# Varying a minibinder against an ArsR-type helix-turn-helix protein

Target, a bacterial HTH arsR-type domain-containing protein: MPLDIDEIIKALSHPVRRDMLRWLKEPEKYFVEQDHPFEIGVCAGKFDQRTGLSQSTVSVHLATLQRAGLVTSRRVGQWNFFKRNEETIQAFLDQLGDEL

Starting binder, 93 residues: SSALEELLKEFMADDDVAAQALGQIVVRYLGDDADEFLEESDDQQLERLIELFEKISEAQIAELVAELRALIADPDFSSQDFVDVVADYLEAQ

Predicted starting complex, target first:
Amino acid sequence: MPLDIDEIIKALSHPVRRDMLRWLKEPEKYFVEQDHPFEIGVCAGKFDQRTGLSQSTVSVHLATLQRAGLVTSRRVGQWNFFKRNEETIQAFLDQLGDEL
Amino acid sequence: SSALEELLKEFMADDDVAAQALGQIVVRYLGDDADEFLEESDDQQLERLIELFEKISEAQIAELVAELRALIADPDFSSQDFVDVVADYLEAQ
């Protein structure tokens, strides 16, 4: 099954979601004070702190990115950690470059 | 029902796994309207979520709430497990 380009484009259409992906490229630059190493991802609550948005709003944004395949999540204890899906992101960029 | 409403309020206020499960439900069932949901007040969001279940009987809602309560008490539950249980009720065969 090829990439769902339309789903990815919809996910990228909101500036908060583009910011989240950018922040996840350099989490140590944009997020402070996490008990776990940023190598496993960024805890969902750090997005709340950075954006000032409600947990429900942040959760919908993260779910939108995840459904498009742009992020993955990992549970450690009671917390979810999110990271970029670099394989999907690169595949999208490659396909977009080939077709445009 | 008040039990469903209370559960949804808890998920809207919860800090991690429950909030993620709720976000996945919103994306799956509101689809293109999910971004509109983001602009709504907490009360409007809750109303939207309750509307997802309006075609399910009170007995099925009671069963759903009981299953979800048991699931979130399991320290190993995943947000996908939660979404799957909700989907079983909303997409009943």
């Amino acid at each position: 099954m090829p990439l769902d380009i339309d789903e990815i484009i919809k996910a990228l259409s909101h500036p908060v979601r583009r910011d989240m992906l950018r922040w996840l490229k350099e989490p140590e630059k944009y997020f402070v004070e996490q008990d776990h190493p940023f190598e496993i991802g960024v805890c969902a609550g750090k997005f709340d702190q950075r954006t000032g948005l409600s947990q429900s709003t942040v959760s919908v944004h993260l779910a939108t990115l995840q459904r498009a395949g742009l992020v993955t999540s990992r549970r450690v204890g009671q917390w979810n950690f999110f990271k970029r899906n670099e394989e999907t992101i690169q595949a999208f960029l490659d396909q977009l470059g080939d077709e445009l | 029902s008040s039990a469903l409403e209370e559960l949804l309020k808890e998920f809207m206020a919860d800090d991690d796994v429950a909030a993620q499960a709720l976000g996945q439900i919103v994306v799956r069932y509101l689809g293109d309207d999910a971004d509109e949901f983001l602009e709504e007040s907490d009360d409007q969001q809750l109303e939207r979520l309750i509307e997802l279940f309006e075609k399910i009987s009170e007995a099925q809602i009671a069963e759903l709430v009981a299953e979800l309560r048991a699931l979130i008490a399991d320290p190993d539950f995943s947000s996908q497990d939660f979404v799957d249980v909700v989907a079983d009720y909303l997409e009943a065969q």

The site centred on a helical stretch of the target from Q55 to R67. It was flanked by target K10, H14 and R17, and by a strand-and-loop region from R75 to F82. The binder approached mainly with helices 2 and 3 and nearby loops. All structures and binding outcomes here were computed, and none was measured.

Each design was made from the parent sequence, meaning the best binder up to that point, and compared with it.

## 1. D14P and D32P

With D14P and D32P, the binder was predicted to bind more weakly. Loop position 14 only grazed target Q55 before and after, while P32 gave up the aspartate's salt bridge to target K10. The lost charge or proline's restricted backbone could have been responsible.

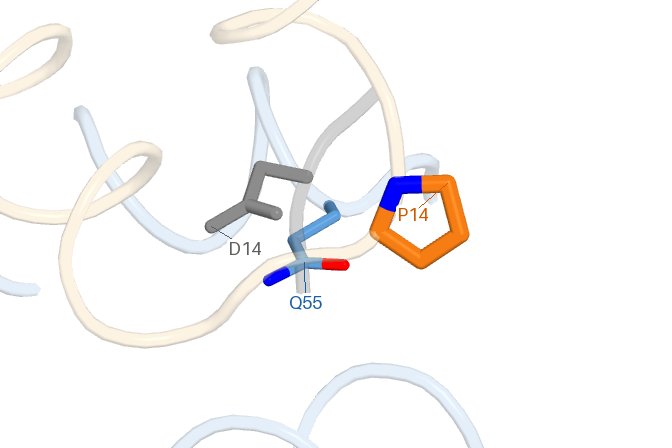
D14P beside target Q55, with the old side chain gray, the new one orange and the target blue. Only one of the repeated predictions is pictured each time, with dashes for its possible hydrogen bonds; the text goes by what most predictions agree on, which may be fewer bonds.

## 2. D14Q and V17E

Pairing D14Q with V17E left predicted binding about the same. Q14 stayed peripheral. Unlike the valine, E17 packed against target R75, formed a salt bridge with it and hydrogen-bonded to target N80. Losses elsewhere may have offset this: binder D32 and D35 lost their salt bridges, and binder Q20 came off target F82.

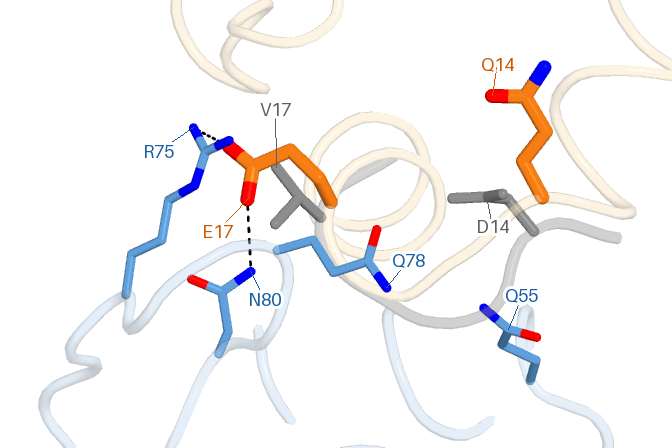
V17E and D14Q with target Q55, R75, Q78 and N80.

## 3. D14S and D16G

D14S and D16G made little difference to predicted binding. S14, like the aspartate, hardly reached target Q55. Glycine removed D16's packing on target W79 and its hydrogen bond to the target N80 backbone, and binder D35 lost its salt bridge. A new backbone hydrogen bond between binder V17 and target Q78 may have compensated.

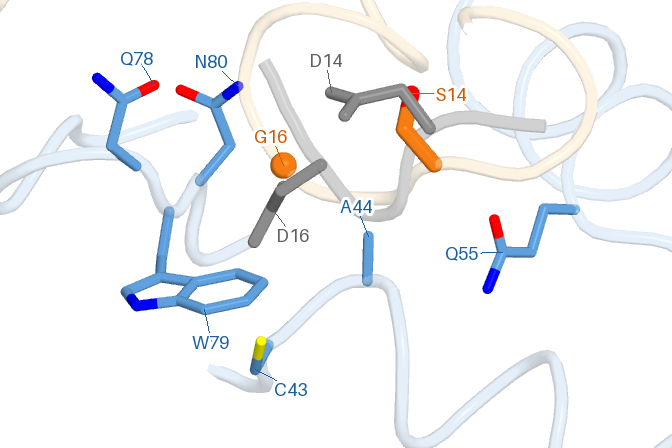
D16G and D14S with target Q55, Q78, W79 and N80.

## 4. V17K and A19Y

The design carrying V17K and A19Y was predicted to bind more weakly. In the parent sequence, V17 lay near target R75 and the A19 backbone hydrogen-bonded to target S59. The variant could not be placed reliably on the target, so charge repulsion from lysine and crowding by tyrosine were only possible explanations.

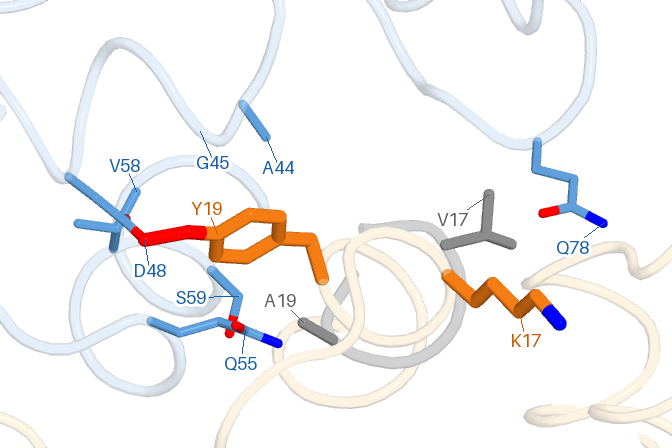
A19Y and V17K with target Q55, S59 and Q78.

## 5. D35Y

On its own, D35Y was predicted to bind about as tightly as the parent sequence. This helix 3 position lost its salt bridge to target R17, and the tyrosine found no lasting partner. The bridge from binder D32 to target K10 also went, while binder Q45 gained a hydrogen bond to target T57. Both bridges seemed dispensable in this background.

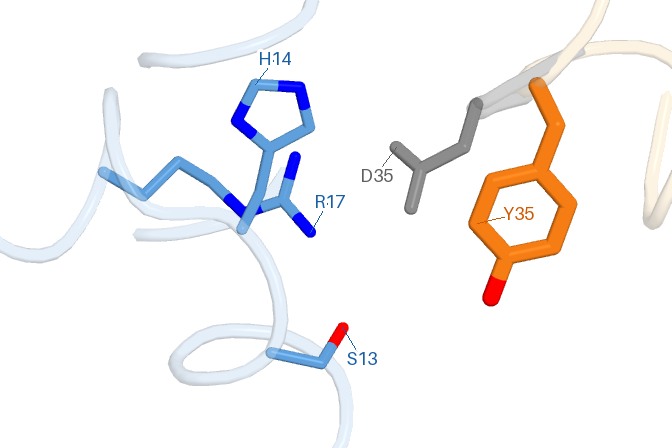
D35Y with target S13, H14 and R17.

## 6. D15T

Predicted binding was essentially unchanged by D15T. The loop residue went from brushing target Q55 to making a backbone hydrogen bond with it. Binder Q45 also bonded to target T57, but binder D35 lost its salt bridge, perhaps an even exchange. The starting binder remained the parent sequence.

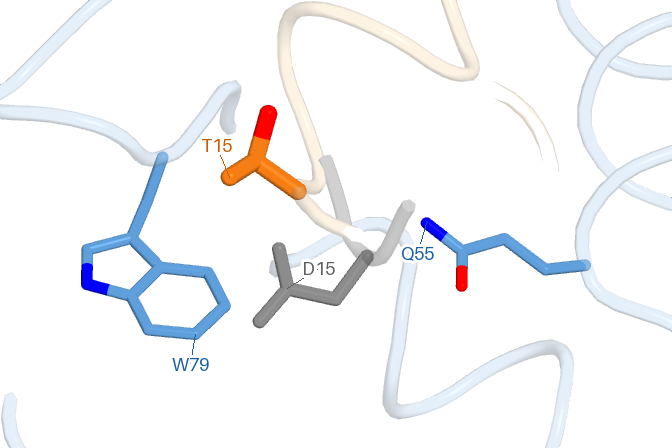
D15T with target Q55 and W79.

## 7. L38A

The L38A design was predicted to bind more tightly and became the parent sequence. Leucine in helix 3 had rested against target T57, V60 and H61. Alanine kept the V60 contact and made a backbone hydrogen bond to T57. Binder M12 also packed against target S56, and binder Q45 bonded to target T57. The smaller side chain probably let the binder sit better against the target helix.

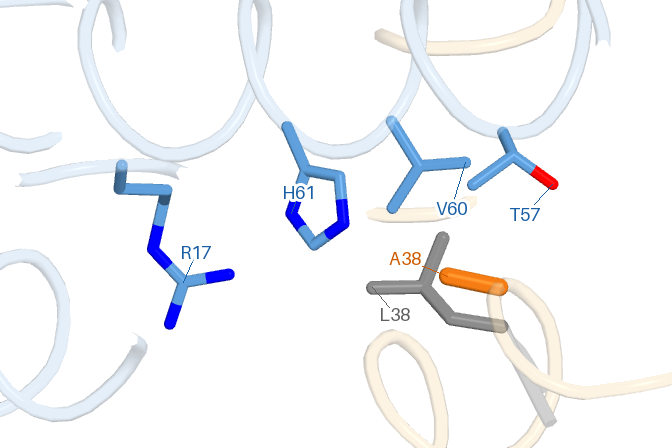
L38A with target T57, V60 and H61.

## 8. D16M and A19H

Together, D16M and A19H gave weaker predicted binding. Position 16 shifted its packing from target W79 to Q78. H19 kept the backbone bond to target S59, packed against target Q55, S56 and S59, and bonded to the backbones of the first two. Binder M12, however, left target S56. Added contacts may not have repaid the cost of fitting a ring there.

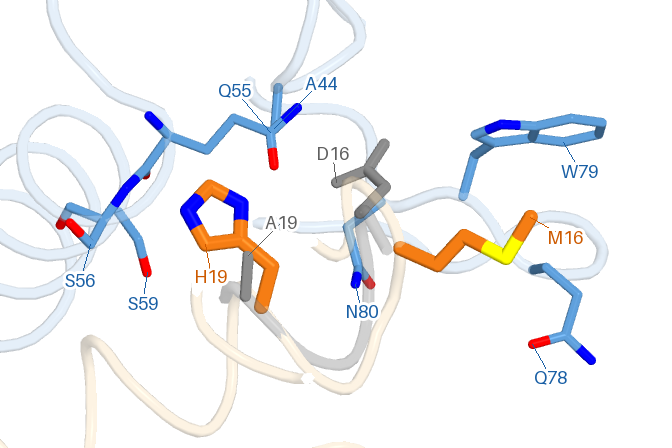
A19H and D16M with target Q55, S56, S59, Q78 and W79.

## 9. A34M and A38Y

With A34M and A38Y, the binder was predicted to bind much more weakly. M34 reached target T64, and Y38 packed against target H14, V60 and H61 while hydrogen-bonding to R17 and T64. Meanwhile, binder D32 and D35 lost their salt bridges and binder M12 lost its packing. The added bulk plausibly disturbed the seating of helix 3, though neither replacement was tested alone.

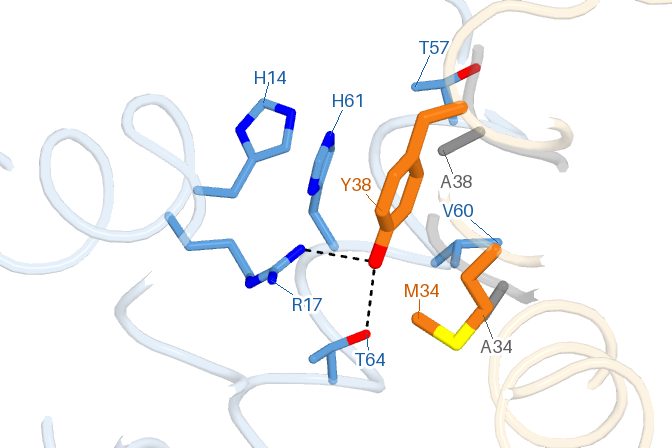
A38Y and A34M with target H14, R17, V60, H61 and T64.

## 10. A13E and Q20E

A13E with Q20E had no clear effect on predicted binding. Position 13 stayed at the fringe, near target Q55. E20 retained glutamine's packing against target N80 and F82 and added a hydrogen bond to N80, suggesting that a similar shape could serve despite the charge.

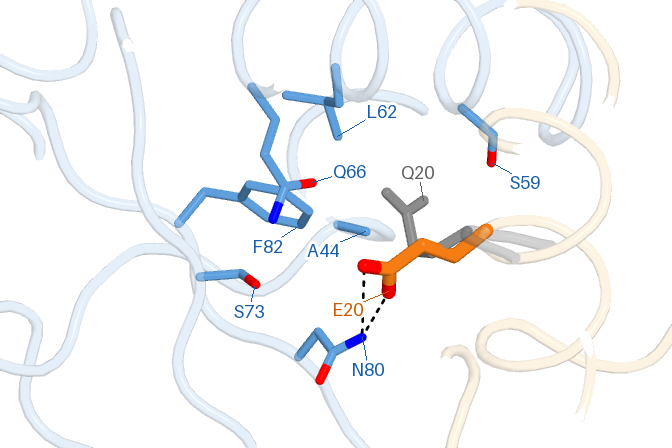
Q20E with target Q66, S73, N80 and F82.

## 11. D35W and F37L

The D35W and F37L design was predicted to bind more weakly. W35 leaned on target H14 in place of the salt bridge to target R17, and binder D32 lost its bridge too. Leucine did not keep F37's contact with target V60, which binder A38 also lost. Uncovering that hydrophobic valine may have contributed.

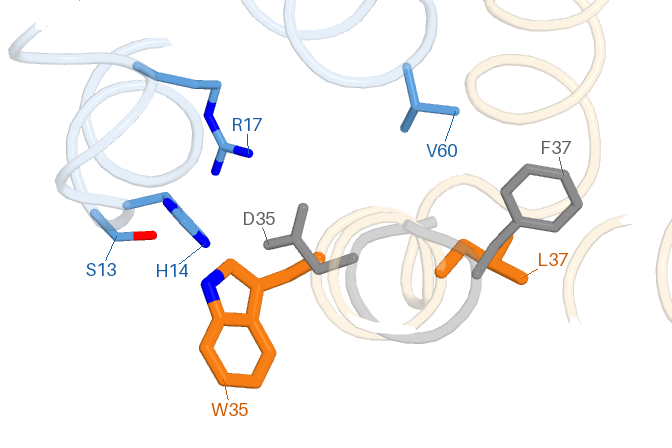
D35W and F37L with target H14, R17 and V60.

## 12. G23L

The single replacement G23L weakened predicted binding sharply. Glycine in helix 2 had faced target S59, V60 and A63 with minimal contact. Leucine packed against S59 and V60, but binder A19 lost its backbone bond to the former and binder V26 its contact with the latter. The absence of a side chain had probably allowed the two helices to approach closely.

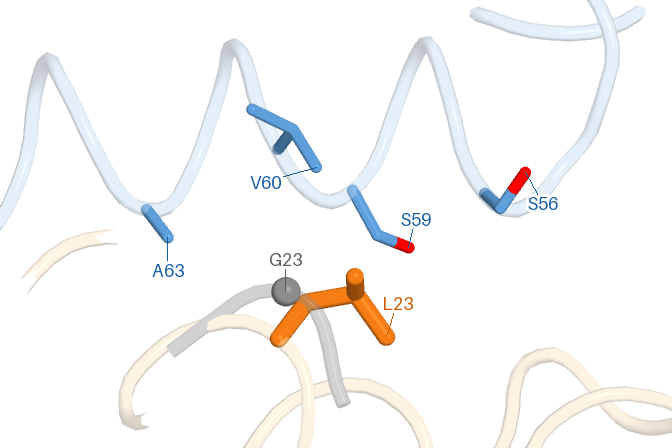
G23L with target S59, V60 and A63.

## 13. D16G and A19G

The binder with D16G and A19G was predicted to bind much more tightly, and both replacements were carried forward. G16 gave up packing on target W79, while G19 kept the backbone bond to target S59. Binder M12 gained a backbone-to-backbone hydrogen bond with target S56, and binder Q20 bonded to target Q66 and S73.

Removing side chains may have allowed a closer fit. D16G had been part of the neutral design 3, and larger residues at 19 had accompanied weaker predictions. That hinted at A19G, but no variant isolated it.

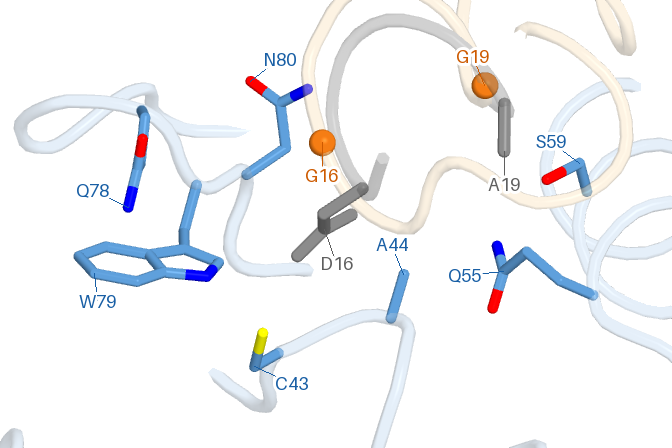
D16G and A19G with target S59, Q78, W79 and N80.

## 14. D35Y

In this parent sequence, D35Y was predicted to bind far more weakly. Tyrosine packed against target R17 instead of forming a salt bridge. Binder D32 lost its bridge to target K10, and binder A38 its backbone bond to target T57.

Design 5 had lost both bridges without penalty, so they could not explain the result alone. Perhaps the binder, now trimmed at 16, 19 and 38, had less room to accommodate a ring.

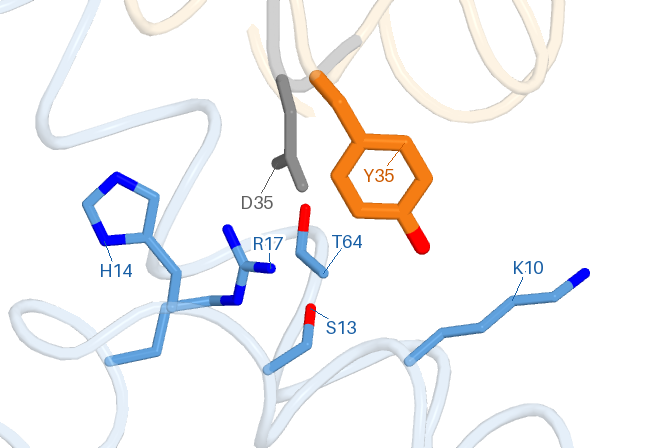
D35Y with target K10, H14 and R17.

## 15. Q20Y and V26T

Q20Y and V26T left predicted binding roughly level. Y20 lay across target S59, L62, A63, Q66 and F82, keeping a hydrogen bond to Q66 but losing those to S73 and N80. Broader packing may have balanced the lost polar contacts. T26, similar in shape to valine, still touched target V60.

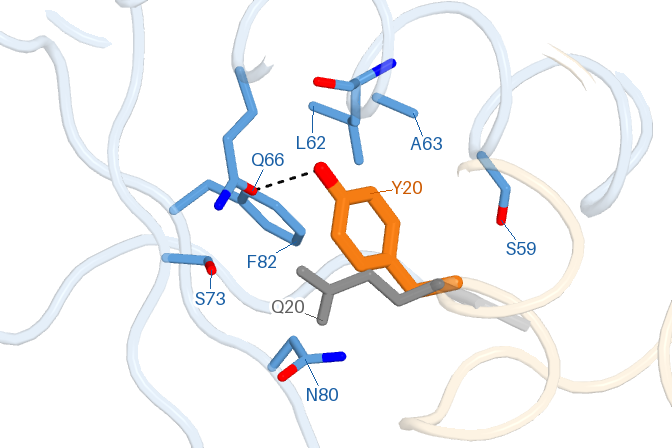
Q20Y with target S59, L62, A63, Q66 and F82.

## 16. Q24I and F77A

The design combining Q24I and F77A was predicted to bind more tightly and became the parent sequence. I24 lost the hydrogen bond to target Q66, and A77 lost the backbone bond to target R75. Binder Q20 exchanged its bonds to target Q66 and S73 for one to the target S59 backbone, and binder S79 bonded to target N80. These contacts did not clearly explain the gain, and neither replacement could be credited separately.

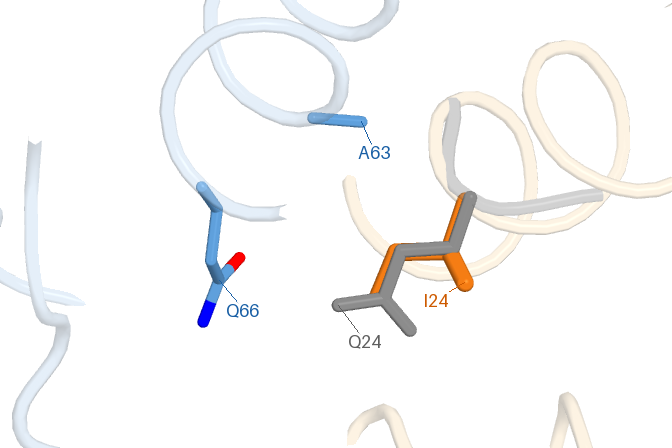
Q24I with target A63 and Q66.

## 17. A13L and A77I

Predicted binding held steady with A13L and A77I, so neither was kept. Before and after, position 13 only skimmed target Q55 and position 77 target R75. The larger hydrophobic side chains apparently found little to cover.

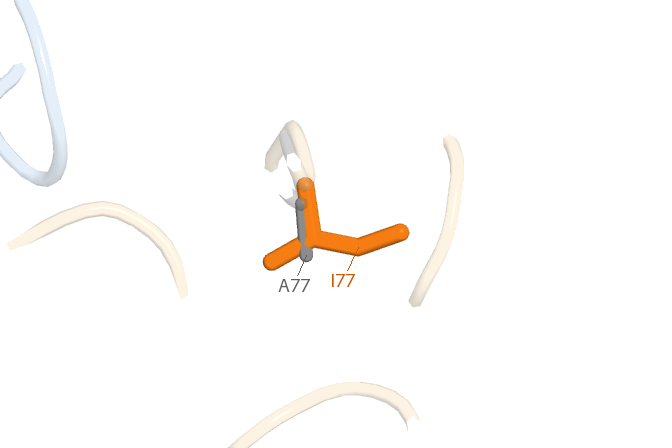
A77I, with no target residue near enough to be drawn.

## The best design and what the predictions favored

Design 16 was the best overall, predicted to bind much more tightly than the start, with a confidently modelled interface. It carried D16G, A19G, Q24I, L38A and F77A.

Final sequence: SSALEELLKEFMADDGVAGQALGIIVVRYLGDDADEFAEESDDQQLERLIELFEKISEAQIAELVAELRALIADPDASSQDFVDVVADYLEAQ

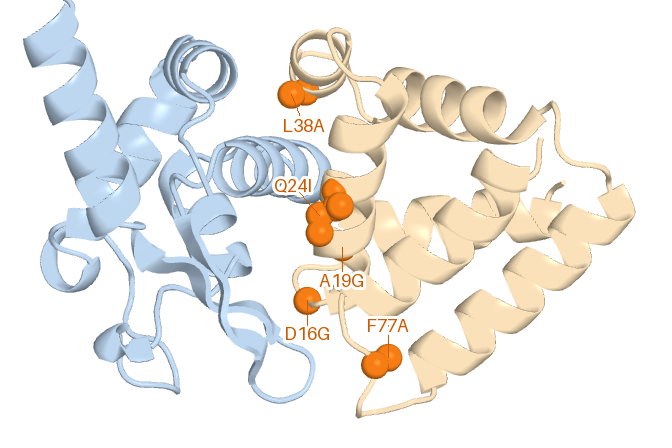
The final complex, with the target pale blue, the binder pale orange and side chains that differ from the start as orange spheres.

The predictions favored small residues facing the target helix: glycine at binder 19 and 23, and alanine at 38. Hydrophobic side chains surrounded them, with binder V26 and F37 on target V60, binder V27 on target A63, T64 and R67, and binder M12 on target S56.

Binder D15, V17 and Q20 engaged the target's strand-and-loop region, and position 20 tolerated glutamate or tyrosine in paired replacements. On the other flank, acidic binder D32 and D35 matched target K10 and R17, although the cost of disturbing them depended on the background.

The predictions argued against leucine at binder 23 and, from paired replacements, against rings at 19, added bulk at 34 and 38, and prolines at 14 and 32. An aromatic residue at 35 was also disfavored once the interface had been trimmed. Overall, they favored leaving room for backbone hydrogen bonds to target S56, T57 and S59 over adding side-chain contacts.